Minibinder swaps against a putative nickel-responsive regulator

A methionine lies amid a row of β-strands on the target, a putative nickel-responsive regulator from bacteria, with isoleucines and leucines around it and charged residues farther out. The starting design, a 73-residue minibinder, lays two helices and an N-terminal loop across this sheet.

Target sequence: MHVHGHERDGAAAPAENRPDLANAKAEPSDTAADELARFSVAVPEGLLRAFDAQTARRGDTVNRSEALRDLMRASLVADEQRTPDVQVIGSLTMIYDHHTGDLTRRLDEIQHDYTAEIVSTMHVHLDHHNCLEILALKGQGARVYELADKLLGLRGVAHGELTCAATGKSLGR

Starting binder: QEFDFEKDYKEFLRRFKRLFEEFKEDLSSGNSDEAEEEAEAAEEVMEEAIKTFRRFLQIFEAEQKKKKKRRKQ

Folding the sequences together gives this model.
């Protein structure tokens, strides 16, 4: 199957060069791999403009591709730092619209898989649609961060943040 | 029924602090060095979490005022 995207008018040209089939192979490569994967994403125009403006403030030599790669690297580094193999105490705070699709059911299903780590919860109805939920957490760091990633990644969670401290260590201070 | 920051935050904060005090008491039942370290971590987490949800509630309240202005003529 070949792409016929050759139209060069004022319309958005597809920026993708699809790898041969849906997914490029993602190997754990070092810097010597150098081969670039190409992909395309749909983003709201306002979000993209704000991102590009932020990127431009970093200097003329940083383009969108470099900015995205920097974010990907930073996310992976942060993920390693956030999933230590130690015991942690945590608090997860979320605001969500409980009328969003199946959100409440999904929240319940995920939390059910982490009952050992969820020590207590607090729910506050902010209005007819929105809840504030706070989870008090204790457990292995990998498990606590995994729970937070699953919950905060759900559609309908408008605001969310995990606060953690390892036992005997201060949180991010 | 709706949360009002001026009227409800003080009680909300009291409930949250009680939740974490009970949490800390459960952690300390063993009276070990580990329990003491966990209680210290819980206190730090509580203090940082208060800053987080105060910020979230203020943002949420501002967002709701914008929505109400759009619905009122």
């Amino acid at each position: 199957m070949h792409v016929h995207g050759h139209e060069r008018d004022g319309a958005a040209a597809p920026a993708e060069n699809r790898p041969d089939l849906a997914n490029a192979k993602a190997e754990p490569s070092d810097t010597a791999a150098d081969e670039l994967a190409r992909f395309s994403v749909a983003v709201p125009e306002g979000l993209l403009r704000a991102f590009d403006a932020q990127t431009a403030r970093r200097g003329d030599t940083v383009n969108r591709s470099e900015a995205l790669r920097d974010l990907m690297r930073a996310s992976l580094v942060a993920d390693e730092q956030r999933t230590p193999d130690v015991q942690v105490i945590g608090s997860l705070t979320m605001i969500y619209d409980h009328h969003t699709g199946d959100l409440t059911r999904r929240l319940d299903e995920i939390q059910h898989d982490y009952t050992a780590e969820i020590v207590s919860t607090m729910h506050v109805h902010l209005d007819h649609h929105n809840c504030l939920e706070i989870l008090a957490l204790k457990g292995q760091g990998a498990r606590v961060y995994e729970l937070a990633d699953k919950l905060l990644g759900l559609r309908g969670v408008a605001h969310g943040e995990l606060t953690c401290a390892a036992t005997g260590k201060s949180l991010g201070r | 029924q709706e949360f009002d920051f001026e009227k409800d935050y003080k009680e909300f904060l009291r409930r949250f602090k009680r939740l974490f005090e009970e949490f800390k008491e459960d952690l300390s039942s063993g009276n070990s060095d580990e329990a003491e370290e966990e209680a210290e971590a819980a206190e730090e987490v509580m203090e940082e979490a208060i800053k987080t949800f105060r910020r979230f509630l203020q943002i949420f309240e501002a967002e709701q005022k914008k929505k109400k202005k759009r619905r009122k003529q």

All structures and outcomes here are a structural model's predictions, plausible but unmeasured. Each round modifies the running best, initially the starting binder, and every swap is on the binder.

Round 1. If Phe23→Met/Phe60→Met is engineered into this binder, the target is predicted to find it a far looser partner. Phe23 in helix 1 covers target Ile89, Val119, Ala136 and Lys138, while Phe60 in helix 2 meets target Ile95, Leu126 and Asn130. With both rings replaced by flexible chains, the binder cannot be placed reliably. Lost aromatic surface is a plausible cause, though this round cannot say which ring matters. Both swaps are dropped.

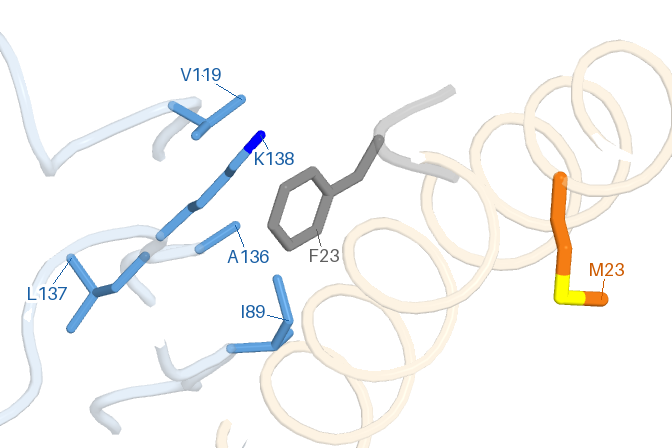
Phe23→Met overlaid on the earlier pose, with the old side chain gray, the new one orange, and target Ile89, Val119, Ala136 and Lys138 blue. These views use one predicted model apiece and draw its polar contacts as dashes; a bond that most other predictions lack is treated as absent in the text.

Round 2. Carrying Glu48→Ala/Glu63→Lys, the binder is expected to bind much like the running best. In helix 2, Ala48 only grazes target Thr163, where glutamate rested, and Lys63 gives up a hydrogen bond to target His159. Binder Leu27 also slips off target Ile89. These contacts look dispensable, but neither swap is kept.

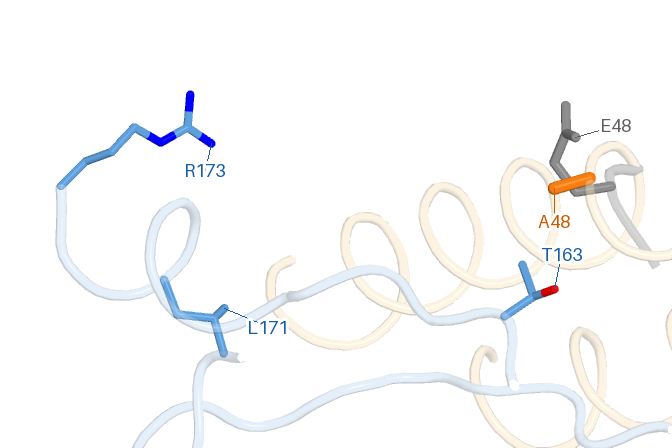
Glu48→Ala with target Thr163, Leu171 and Arg173.

Round 3. Looking at Glu2→Ile/Glu44→Met today. Predicted call: does next to nothing to binding. Glu2 in the loop lies against target Asp127, whereas isoleucine just brushes that residue and Leu126. Glu44 hardly reaches target Ala165, and methionine finds no lasting partner. The added hydrophobic surface apparently goes unburied, and the running best stands.

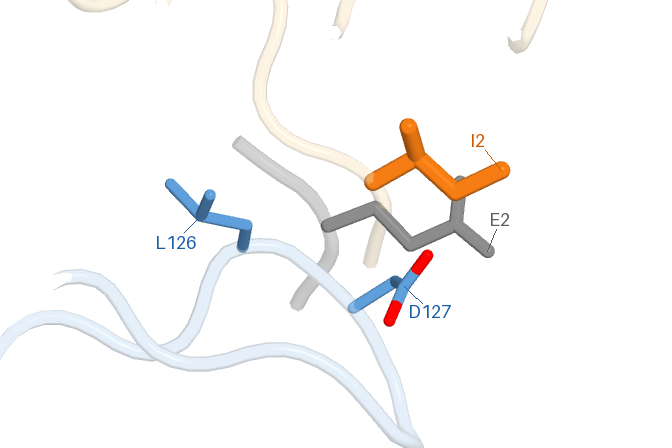
Glu2→Ile beside target Leu126 and Asp127.

Round 4. Quick pass on Phe56→Trp: seems to hurt predicted binding badly. Phe56 in helix 2 sits over target Thr93, Ile95, His159, Gly160 and Glu161, and the tryptophan variant has no dependable docking position. The glycine probably leaves a hollow that fits a phenyl ring but not the larger indole. Phe56 stays.

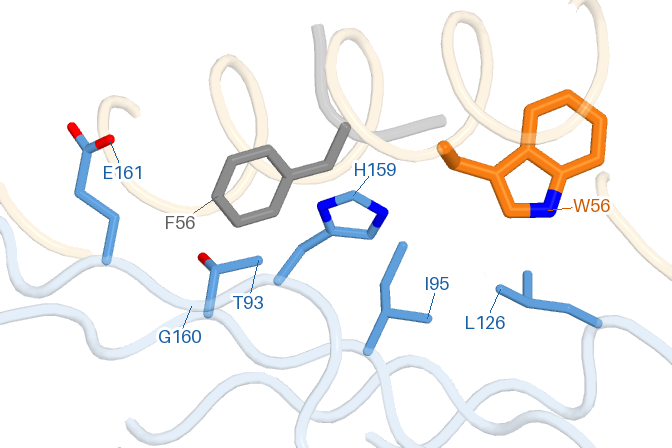
Phe56→Trp overlaid on the earlier pose, among target Thr93, Ile95, His159, Gly160 and Glu161.

Round 5. Glu37→Gln, when placed in the running best, shifts modelled binding very unfavorably. Glu37 in helix 2 touches Gly168 in a target loop, and with the neutral amide the model no longer settles on a complex. That contact does not explain so large a loss. Glu37 stays.

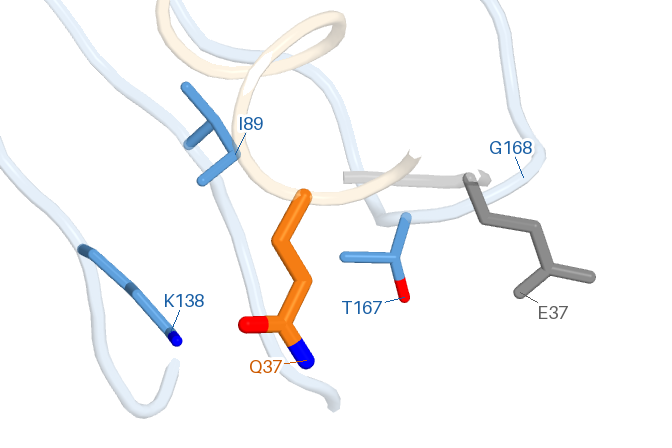
Glu37→Gln overlaid on the earlier pose, near target Lys138, Thr167 and Gly168.

Round 6. Given Glu2→Phe, the model would expect binding that is essentially unaltered. The ring keeps the contact with target Asp127 and extends to His128, while binder Val45 picks up target Thr163. Extra contact at this polar edge seems worth little, and the swap is set aside.

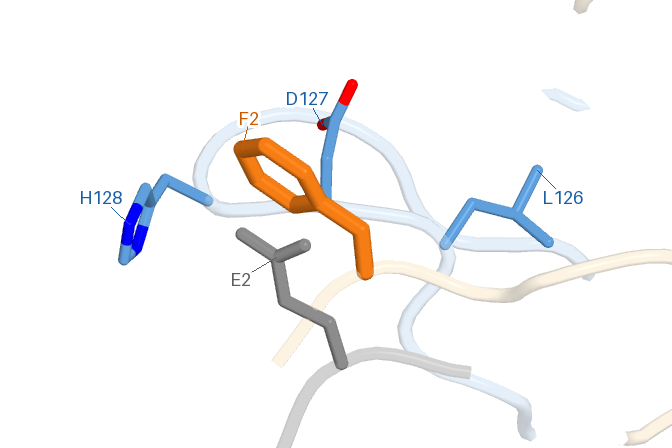
Glu2→Phe with target Leu126, Asp127 and His128.

Round 7. If Leu19→Met is engineered into this binder, the target is predicted to find it a tighter partner. Leucine in helix 1 reaches only target Ser120, but methionine stretches along the strand over Ser120, Thr121 and the central Met122. Its longer, unbranched chain likely follows the sheet more closely. This becomes the running best.

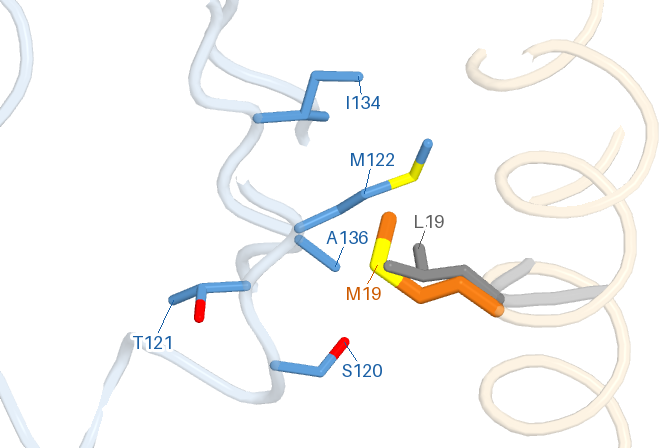
Leu19→Met, with the old binder overlaid on the new pose, near target Ser120, Thr121 and Met122.

Round 8. Carrying Met19→His, the binder is expected to be far weaker than the running best. Methionine's fit along target Ser120 to Met122 gives way to an uncertain placement of the whole binder. A rigid, polar ring presumably suits this spot less than either leucine or methionine. Met19 stays.

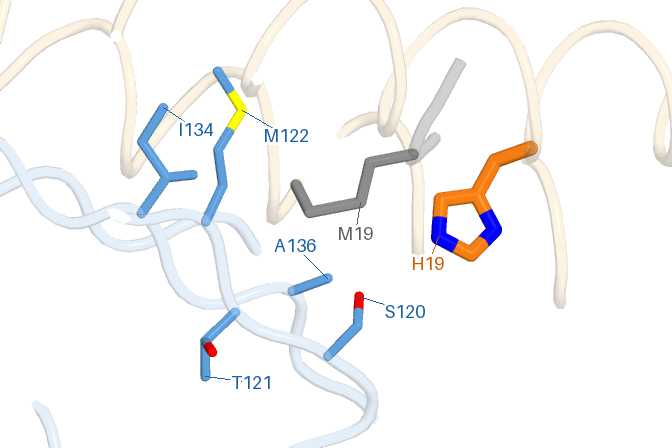
Met19→His overlaid on the earlier pose, near target Ser120, Thr121 and Met122.

Round 9. Looking at Phe16→His/Thr52→Val today. Predicted call: leaves binding about the same. His16 lies on target Met122 and Ile134, as phenylalanine does. Val52 loses threonine's hydrogen bond to target Glu161 but stays against it and touches Thr93. Binder Met19 gains target Ile134 and Ala136, while binder Phe20 and Leu27 leave target Ser91 and Ile89, respectively. Gains and losses may cancel, and neither swap is kept.

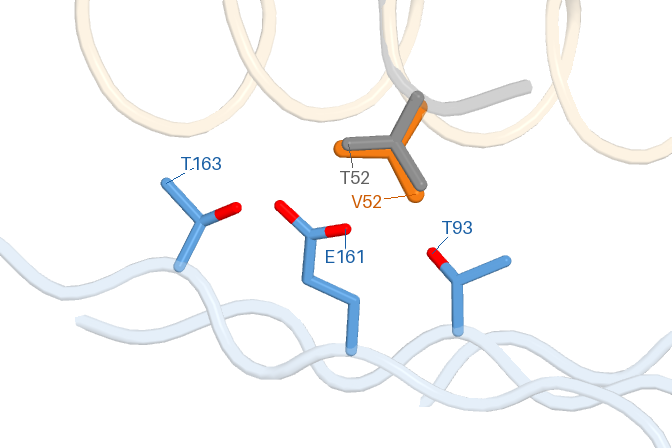
Thr52→Val with target Thr93, Glu161 and Thr163.

Round 10. Quick pass on Ala42→Glu/Leu57→Arg: seems to hurt computed binding severely. Position 42 skims target Ile89 before and after. Leu57 nestles against target Leu126 and Leu132, but arginine holds neither, and binder Phe23 loses target Ala136. Both helix 2 swaps put charge near hydrophobic surface, so either could be responsible. Both are dropped.

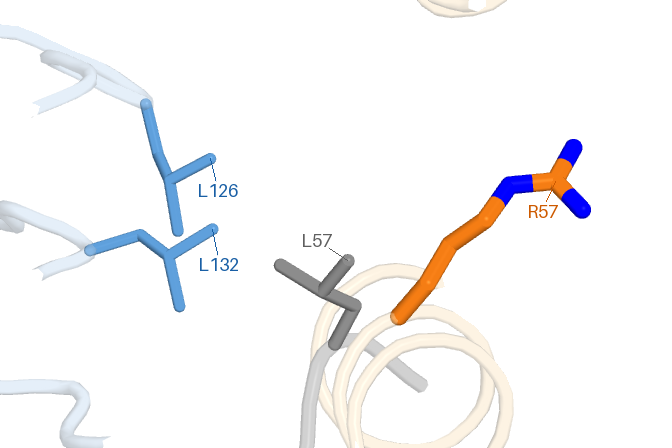
Leu57→Arg with target Leu126 and Leu132.

Round 11. Phe60→Met, when placed in the running best, leaves predicted binding about where it was. The ring touches target Leu126 and Asn130, while methionine touches Ile95 and Asn130, trading one hydrophobic neighbor for another. This tolerance points to Phe23→Met as the likelier problem in round 1, although that binder lacks Met19. Phe60 stays.

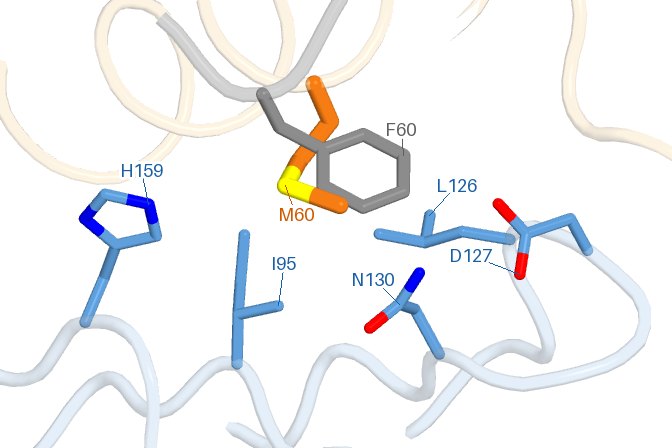
Phe60→Met among target Ile95, Leu126 and Asn130.

Round 12. Given Glu48→Ile, the model would expect binding that is much the same. Isoleucine rests on target Thr163 just as glutamate does. With alanine also tolerated in round 2, this position appears undemanding about size and charge. The swap is not carried forward.

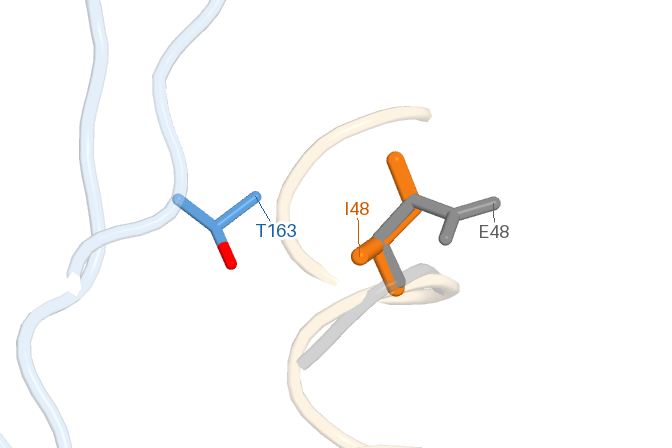
Glu48→Ile beside target Thr163.

Round 13. If Ala42→Leu is engineered into this binder, the target is expected to find it a much looser partner. Alanine makes only glancing contact with target Ile89, yet leucine leaves no trustworthy bound arrangement. There is probably little room here, which would also fit the glutamate variant in round 10. Ala42 stays.

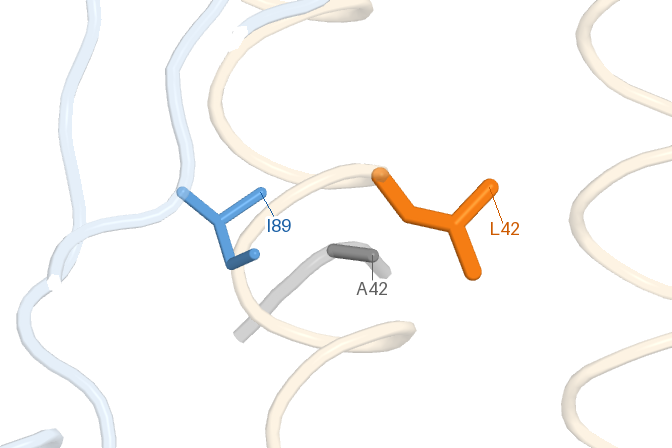
Ala42→Leu overlaid on the earlier pose, beside target Ile89.

Round 14. Carrying Glu38→Asp, the binder is predicted to be hardly different from the running best. The shorter acid in helix 2 preserves both the salt bridge to target Lys138 and the contact with Thr167, so either length seems to serve. Glu38 stays.

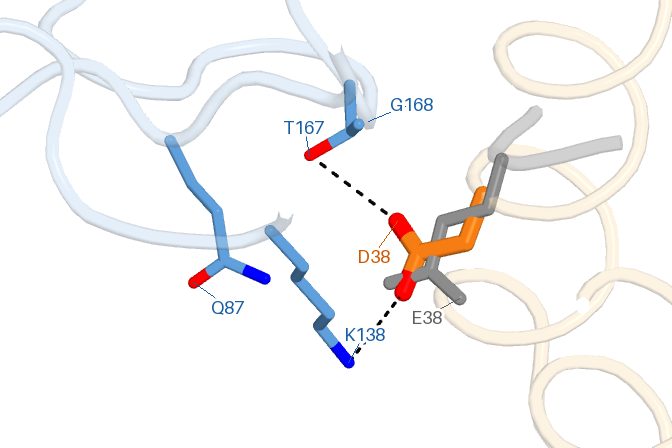
Glu38→Asp with target Gln87, Lys138, Thr167 and Gly168.

Round 15. Looking at Arg15→Met/Glu63→Lys today. Predicted call: makes no real difference to binding. Met15 in helix 1 still leans on target Met122 but cannot make arginine's hydrogen bond to the backbone of target His123. Position 63 stays at the fringe of target His159 with either charge. Arginine's aliphatic stem may be its useful part. Neither swap is kept.

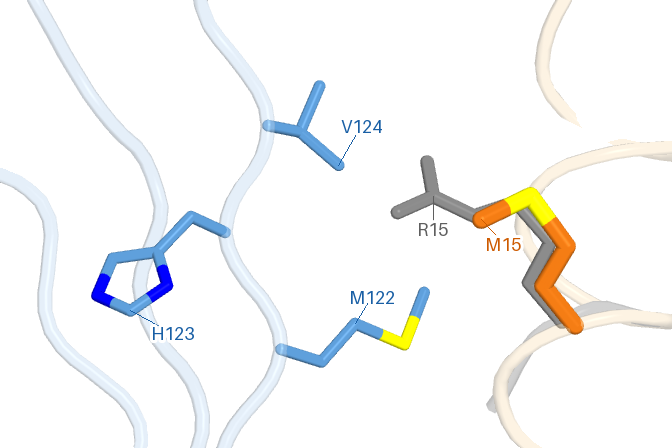
Arg15→Met along target Met122, His123 and Val124.

Round 16. Quick pass on Phe12→Ala/Ala49→Ser: seems to help predicted binding. Phe12 in helix 1 covers target Met122, Val124, Leu132 and Ile134, whereas alanine scarcely reaches Met122 and Val124. In helix 2, Ser49 turns a faint touch on target Ser91 into a hydrogen bond. Binder Met19 spreads onto target Ile134 and Ala136, and binder Phe53 onto Leu132, while binder Glu48 and Leu57 let go of target Thr163 and Leu126, respectively. The gain may come from the new bond, from neighbors settling once the ring is gone, or from both. The pair enters the running best.

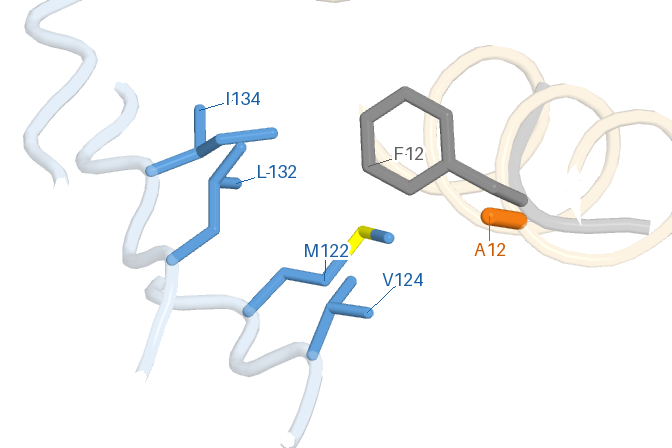
Phe12→Ala with target Met122, Val124, Leu132 and Ile134.

Round 17. Phe3→Glu/Leu57→His, when placed in the running best, shifts modelled binding unfavorably. Phe3 in the loop lies on target Val124 and Leu126 and forms a backbone-to-backbone hydrogen bond with the latter, while Leu57 meets target Leu132. Neither replacement keeps a stable contact. Binder Thr52 also loses target Thr93, though Val45 gains target Thr163. Polar side chains seem ill suited to this hydrophobic patch, but the two effects cannot be separated. Both swaps are dropped.

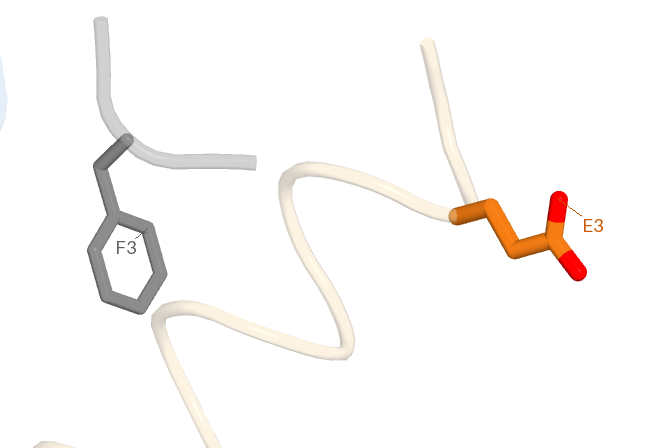
Phe3→Glu, with the old binder overlaid on the new pose.

The best design overall comes from round 16 and carries Phe12→Ala/Leu19→Met/Ala49→Ser. It is predicted to bind better than the start, with a confidently modelled interface.

Final binder: QEFDFEKDYKEALRRFKRMFEEFKEDLSSGNSDEAEEEAEAAEEVMEESIKTFRRFLQIFEAEQKKKKKRRKQ

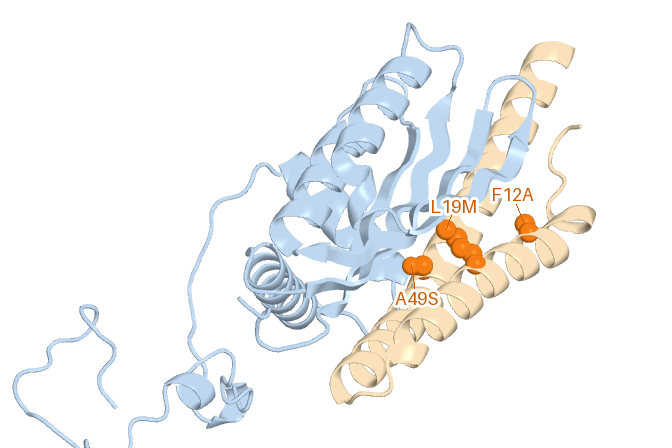
The whole final complex, with the target pale blue, the binder pale orange, and side chains that differ from the start as orange spheres.

Against this target, the predictions favor a hydrophobic face sized closely to the sheet. On the binder, that means a flexible methionine at 19 beside target Met122, and phenylalanines at 23, by target Ile89, and at 56, over target Gly160. They also favor alanine at 12 together with a serine at 49 that bonds to target Ser91. Binder Phe3 and Leu57 are best left hydrophobic, and Val45 and Phe53 make broad contacts but are untested. At the rim, either acid at binder position 38 pairs with target Lys138, and binder Arg55 pairs with target Glu161. Binder positions 2, 15, 16, 44, 48, 52, 60 and 63 accept the alternatives tried, some only in pairs, without predicted gain. The predictions argue against extra bulk at 42 or 56, histidine at 19, glutamine in place of Glu37, and swaps that bring charged or polar groups onto the target's hydrophobic patches.